Client: Which surface of the target does this minibinder cover?

Consultant: A mostly helical patch and an adjoining loop on an XRE family transcriptional regulator from Eubacterium. The 88-residue binder lays its first two helices across it. All structures and binding effects here are inferred by computation, not measured.

Client: The target sequence is: MDKKFEIGNKIREIRIKKNISVFELAYRTKTSQSHIYQIEGGAQNMSIELLFKIADTLETDPNTILGVKNTVASVDEALNELPFEMKSKLSVLFGAMINQIKEQETTN

The starting binder is: MTREELLEAYIEVFADAAQKASKIDPDDEEGLESARRQLEYMIEDLKTDFPKLNEEIIREMLQILANPELSREEKKEALRETLKELLN

Predicted complex (target, then binder):
Amino acid sequence: MDKKFEIGNKIREIRIKKNISVFELAYRTKTSQSHIYQIEGGAQNMSIELLFKIADTLETDPNTILGVKNTVASVDEALNELPFEMKSKLSVLFGAMINQIKEQETTN
Amino acid sequence: MTREELLEAYIEVFADAAQKASKIDPDDEEGLESARRQLEYMIEDLKTDFPKLNEEIIREMLQILANPELSREEKKEALRETLKELLN
Repeated sequence: MDKKFEIGNKIREIRIKKNISVFELAYRTKTSQSHIYQIEGGAQNMSIELLFKIADTLETDPNTILGVKNTVASVDEALNELPFEMKSKLSVLFGAMINQIKEQETTN
Repeated sequence: MTREELLEAYIEVFADAAQKASKIDPDDEEGLESARRQLEYMIEDLKTDFPKLNEEIIREMLQILANPELSREEKKEALRETLKELLN
């Protein structure tokens, strides 16, 4: 729920920091200005294809826009704590990663 | 893009936003919040591109956009009249 607003706000923050107008972003991603403002405001799910185009235009990583941290070391630690068959536990790993992201959002 | 063309692009975006906002279910709190954020961002960008934008002009814009008796095209024409002083 709040994730949708966070993604849109992140796109806007990066776009403004890089001095890219909504018009330029819309042009380069082949969508409308209205659509870009909707995405920044959190009103509409953007497609995965559009996400990659936005990230490419802004010269940033899609994971940065989505707010996903690279937690390779944390993934290794979670794997050590999980029952057997690490590959078969990918859904548990994703849950652990999400919980870790939530914990970081609650600290300074 | 000329300043006149840029202003017209904003007018189109504002008119489109008003038309879409009129269709939001009053109980759709997330949709209403998103529409509010969209409007705020459009105004912030307009002020950046046209620094003469002031609170009085913004109030007139919002009155035009909220007026249910104006068609999309009537809203665009009213916005052109209200915002033309930004081109000075």

Binder V13, on helix 1, rests against target Q33 and Y37. What happens to binding with V13D?

Consultant: Predicted binding drops sharply, and no reliable pose emerges. Burying a charge where valine made a nonpolar contact is probably too costly.

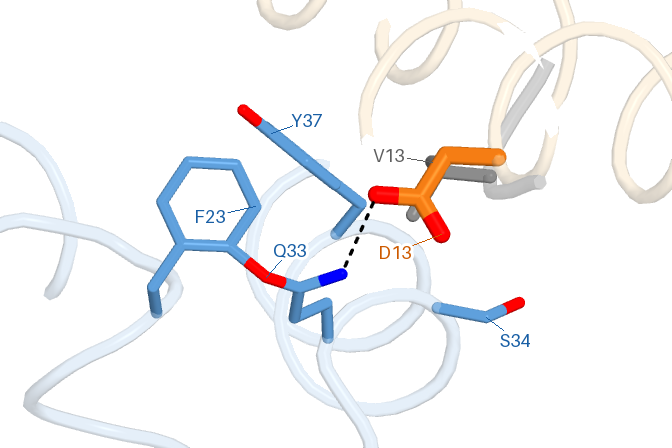
V13D beside target F23, Q33, S34 and Y37, with the old side chain gray, the new one orange and target residues blue. Only one of the repeated predictions is pictured each time, with dashes for its possible hydrogen bonds; only those that persist from model to model count as bonds in the text.

Client: Binder L6, on helix 1, leans on target F23. Does L6T compromise recognition?

Consultant: No, predicted recognition is about the same. The pose shifts and threonine only grazes F23, so that leucine contact seems dispensable. With no gain, L6 stays.

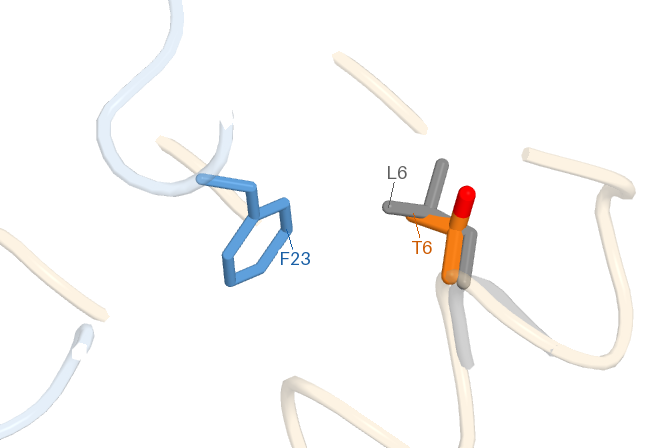
L6T beside target F23.

Client: Binder D45, on helix 2, forms salt bridges with target R12 and R15, and both touches and hydrogen-bonds to target Y37. Would D45A strengthen the grip?

Consultant: No, the modelled grip is far weaker, with no dependable placement of the binder. Alanine can neither pair with the arginines nor accept the tyrosine's hydrogen bond, which suggests the carboxylate is an anchor.

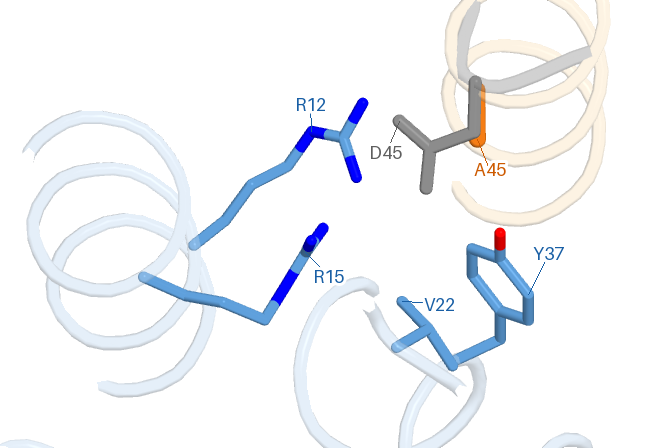
D45A laid onto the earlier pose, with target R12, R15, V22 and Y37.

Client: Binder K52 sits in a loop, without lasting target contact. Is K52G a better binder, a worse one, or equivalent?

Consultant: A better binder by prediction, so this candidate becomes the best design so far. The pose shifts, but glycine makes no steady contact either, leaving the gain unexplained by contacts. It may let the loop turn more comfortably.

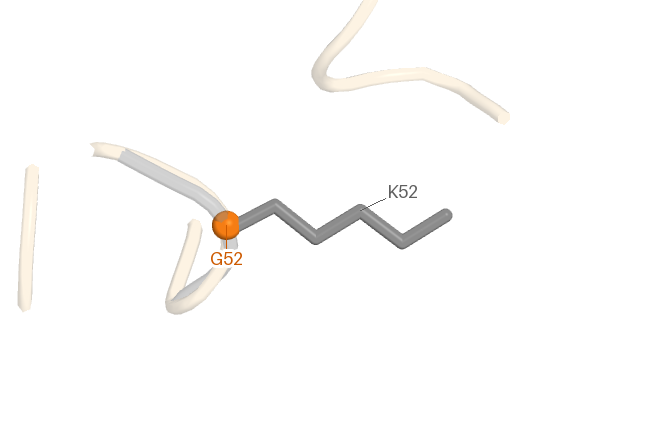
K52G, with the old binder laid onto the new pose and no target residue close enough to draw.

Client: Binder R37, on helix 2, lies against target F5 and G41. Is R37Y an improvement over the best design so far?

Consultant: No, it's a large predicted step backward. Tyrosine reaches the same residues in a shifted pose, and binder V13 gains contact with target Q33. Those contacts don't explain the loss, though a rigid ring may fit less well than flexible arginine.

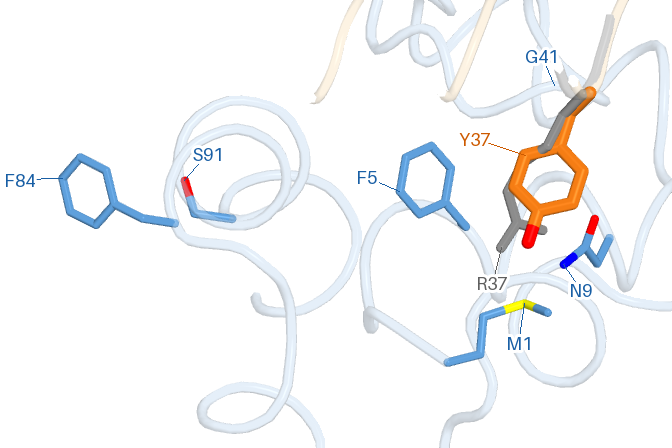
R37Y amid target residues including F5, N9 and G41.

Client: Its binder neighbour R36 has no stable partner on the target. Is binding increased, decreased or unchanged by R36L?

Consultant: Greatly decreased, in the prediction. The binder repositions, and leucine meets target F94, outside the original patch. The new hydrophobic side chain may encourage a less favorable arrangement.

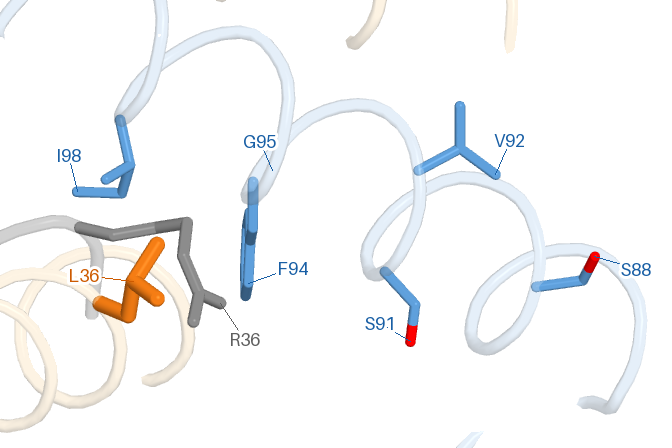
R36L near target residues including S91, F94 and I98.

Client: Binder Y41, on helix 2, nestles against target R12, Y37, E40 and G41. It hydrogen-bonds to target N9 and, through its own backbone, to R12. What happens with Y41F?

Consultant: Computed binding stays put, so Y41 remains. Phenylalanine keeps everything except the bond to N9, which binder R37 picks up as the pose adjusts. The hydroxyl appears optional.

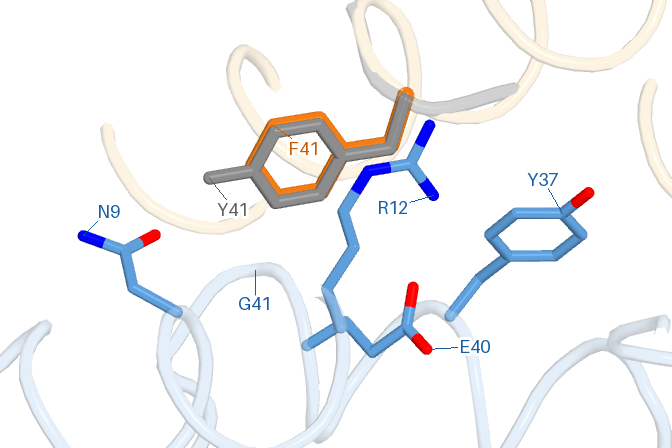
Y41F with target N9, R12, Y37, E40 and G41.

Client: Binder E30, on helix 2, touches target K4 and forms a salt bridge with it, while lying near the negative target D2. Does E30Y compromise recognition?

Consultant: No, predicted recognition improves, and E30Y is carried forward with K52G. In a shifted pose, tyrosine lies against target K4 and F5 and hydrogen-bonds to the backbone of target G42. These contacts, plus relief from repulsion by D2, plausibly outweigh the lost salt bridge.

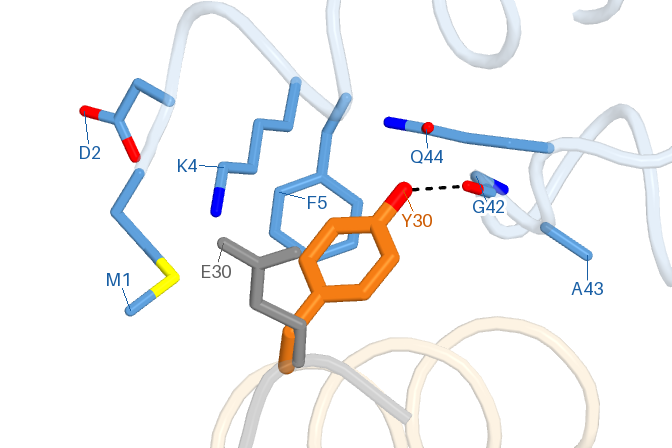
E30Y among target residues including D2, K4, F5 and G42.

Client: Binder Y10, on helix 1, presses against target F23. Would Y10L strengthen the grip?

Consultant: No, it is expected to weaken it greatly. Leucine only brushes target Q33 and Y37, and binder L6 and A9 lose F23 too. The tyrosine probably keeps this stretch of helix seated.

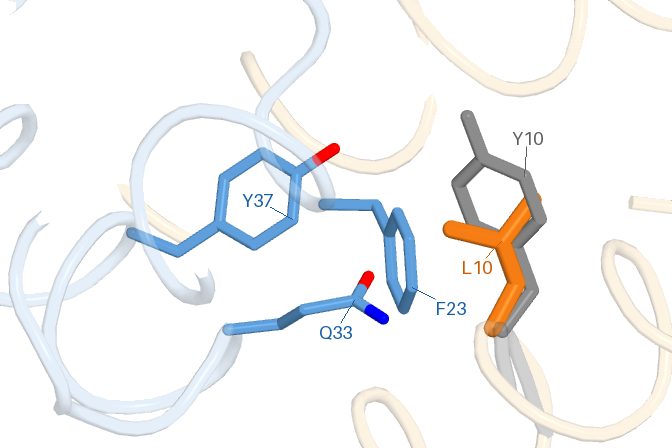
Y10L with target F23, Q33 and Y37.

Client: Back to binder Y41, with its ring against target R12, Y37, E40 and G41 and its bonds to N9 and R12. Is Y41L better, worse or equivalent?

Consultant: A worse binder, as modelled. Leucine still touches R12, Y37 and E40, but loses G41 and the hydrogen bonds. Binder Y30 trades packing against target F5 for G42, and binder E33 gains a salt bridge to target K4. Since phenylalanine is tolerated, the broad aromatic ring seems to be what matters.

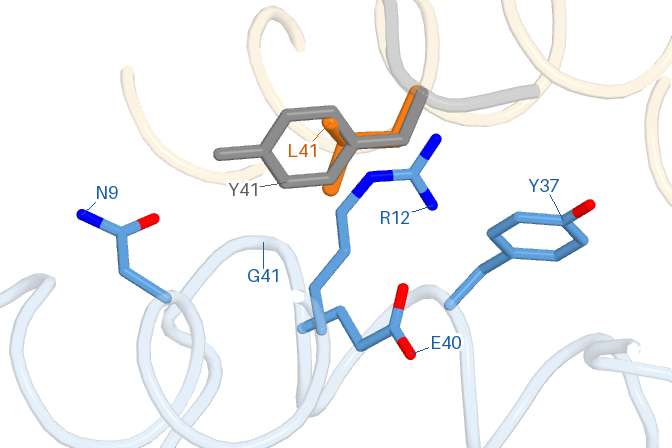
Y41L with target N9, R12, Y37, E40 and G41.

Client: Binder M1, in the loop at the chain's start, makes no consistent target contact. Is M1P an improvement?

Consultant: No, its predicted binding is on par, so it isn't kept. Proline reaches target F23, apparently to little benefit.

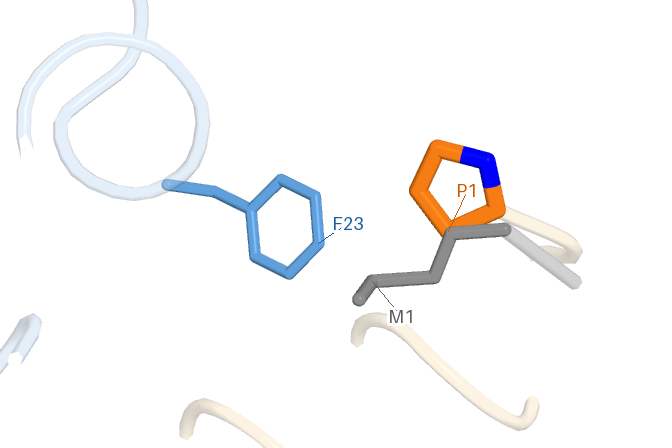
M1P beside target F23.

Client: Binder S34, on helix 2, hydrogen-bonds to the backbone of target G41 and A43. How would you classify S34F's effect on binding?

Consultant: A large computed decrease. Phenylalanine touches target Q38, G41, G42 and A43, but the hydrogen bonds are gone. So close to the target's backbone, a small polar side chain probably fits where a bulky ring crowds.

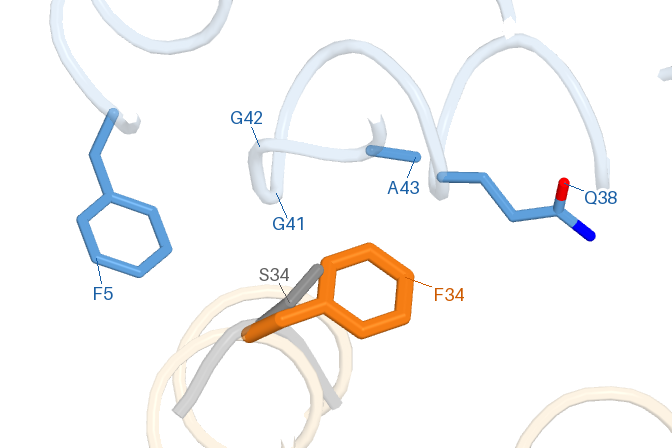
S34F with target F5, Q38, G41, G42 and A43.

Client: Binder Y30 now contacts target K4 and F5 and bonds to the backbone of G42. What happens with Y30H?

Consultant: Predicted binding holds level, and Y30 stays. Histidine preserves those interactions, suggesting that either ring with a hydrogen-bond donor can serve.

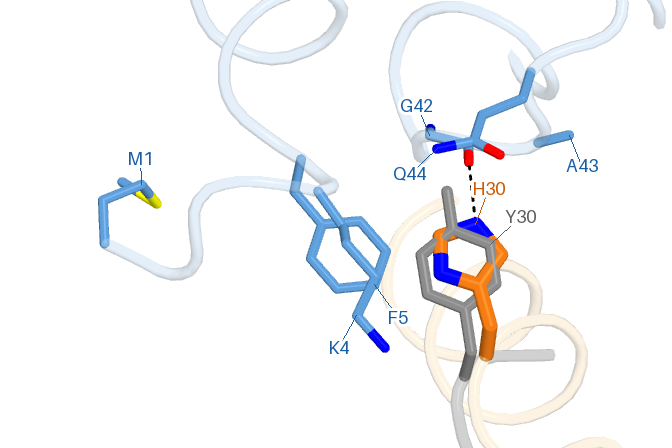
Y30H among target residues including K4, F5 and G42.

Client: In the best design so far, binder R37 touches target F5 and hydrogen-bonds to target N9. Does R37Y compromise recognition in this setting?

Consultant: Yes, severely, according to the prediction. The pose moves, and tyrosine meets target M1, F5 and G41 without bonding to N9. The earlier R37Y candidate has no such bond to lose, so shape or charge is a likelier common cause.

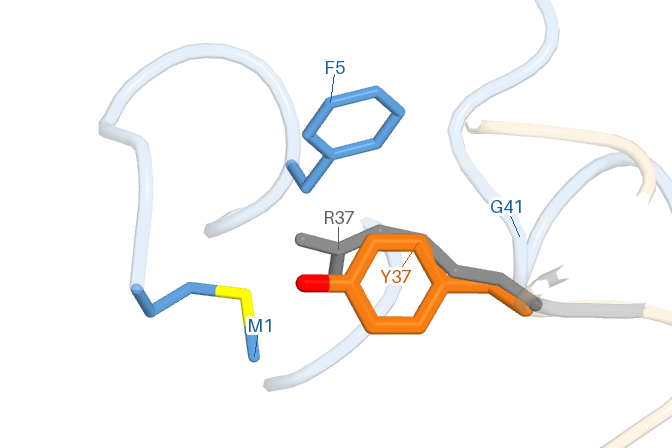
R37Y with target M1, F5 and G41, the old binder laid onto the new pose.

Client: Binder A9, on helix 1, sits against target F23. Would A9V tighten the grip?

Consultant: No, the modelled grip weakens. Valine contacts target Q33 instead of F23. Its branched side chain may be too wide for the space alanine occupies.

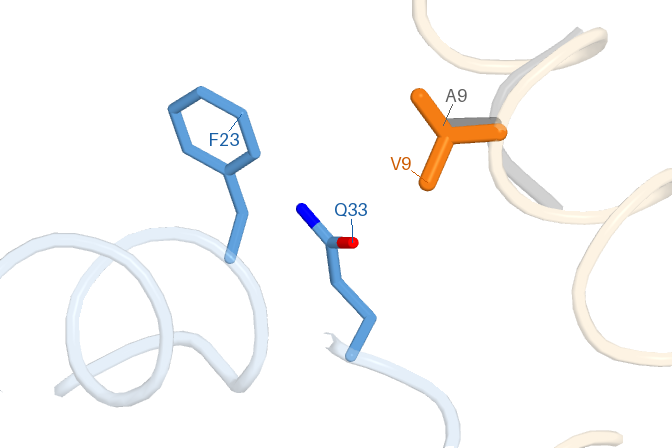
A9V with target F23 and Q33.

Client: Binder A21, also on helix 1, has no persistent target contact. How do you evaluate A21K?

Consultant: As a better predicted binder, so it joins K52G and E30Y in the best design so far. Lysine finds no steady partner either, so direct contacts offer no explanation. An effect on the helix or on overall charge is possible.

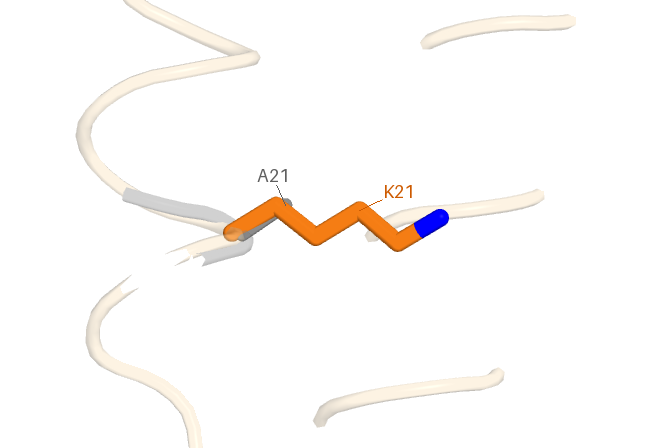
A21K, with no target residue close enough to draw.

Client: Binder M1 still lacks a regular target contact. With A21K in place, is M1P an improvement?

Consultant: No, this time it's a big step backward in computed binding. Proline has no lasting contact, while binder D16 stops packing against target S34, and binder K20 against target Q38. Why the effect reaches so far is unclear, but a neutral mutation need not stay neutral in a new background.

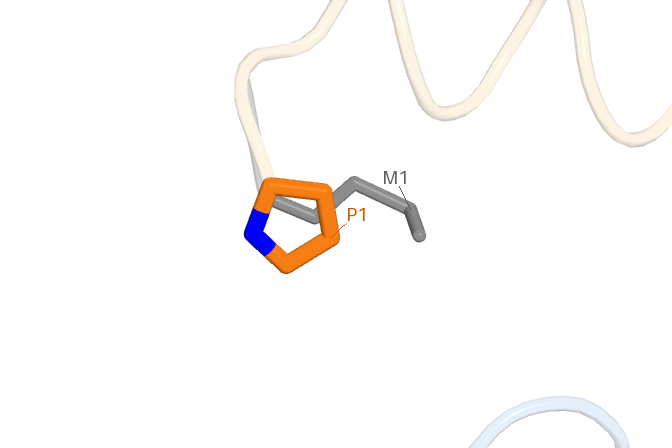
M1P, with no target residue close enough to draw.

Client: Binder Y41 retains its bonds to target N9 and R12 and its seat against R12, Y37, E40 and G41. How would you classify Y41F now?

Consultant: Binding is predicted to be essentially unchanged, so Y41 stays. Phenylalanine again loses only the N9 bond. Binder R37 gains hydrogen bonds to target N9 and the G41 backbone, which may compensate.

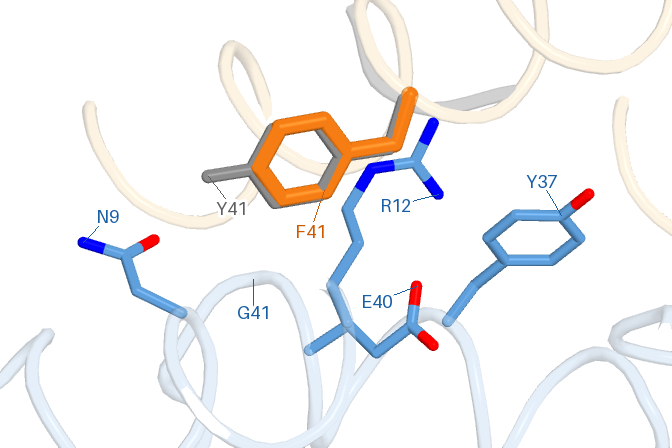
Y41F with target N9, R12, Y37, E40 and G41.

Client: Binder E85, on helix 4, doesn't steadily engage the target. What happens with E85P?

Consultant: Expected binding stays about level, and the mutation isn't adopted. Proline doesn't engage the target either. It usually disrupts helices, but so near the chain's end it may disturb little.

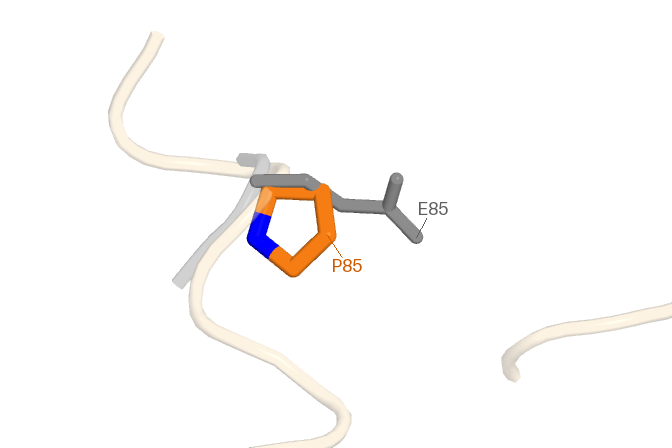
E85P, with no target residue close enough to draw.

Client: Which design comes out best overall?

Consultant: The one carrying A21K, E30Y and K52G. It is predicted to bind far better than the start, with a confidently modelled interface. Its sequence is: MTREELLEAYIEVFADAAQKKSKIDPDDEYGLESARRQLEYMIEDLKTDFPGLNEEIIREMLQILANPELSREEKKEALRETLKELLN

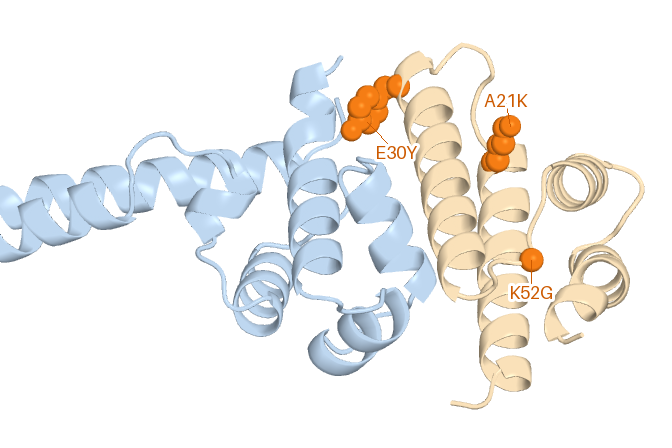
The final complex, with the target pale blue, the binder pale orange and the side chains changed by A21K, E30Y and K52G as orange spheres.

Client: What does this target want from a binder?

Consultant: On binder helix 2, the predictions favor a carboxylate at 45 facing target R12, R15 and Y37, with binder E44 also pairing with R12. They favor an aromatic ring at 41, small polar serine at 34 against the target's backbone, and arginine over tyrosine at 37. Position 30 suits tyrosine or histidine, covering target K4 and F5 while bonding to the G42 backbone.

On binder helix 1, they favor small A9 and aromatic Y10 against target F23, and nonpolar V13 against target Q33 and Y37. Binder D16 and K20 add hydrogen bonds to target S34 and Q38, though no candidate changes them. Outside the contact surface, binder K21 and G52 help for uncertain reasons.

The predictions argue against aspartate at binder position 13, losing the acid at 45, added bulk at 9 or 34, leucine at 10, 36 or 41, and proline at 1 once K21 is present.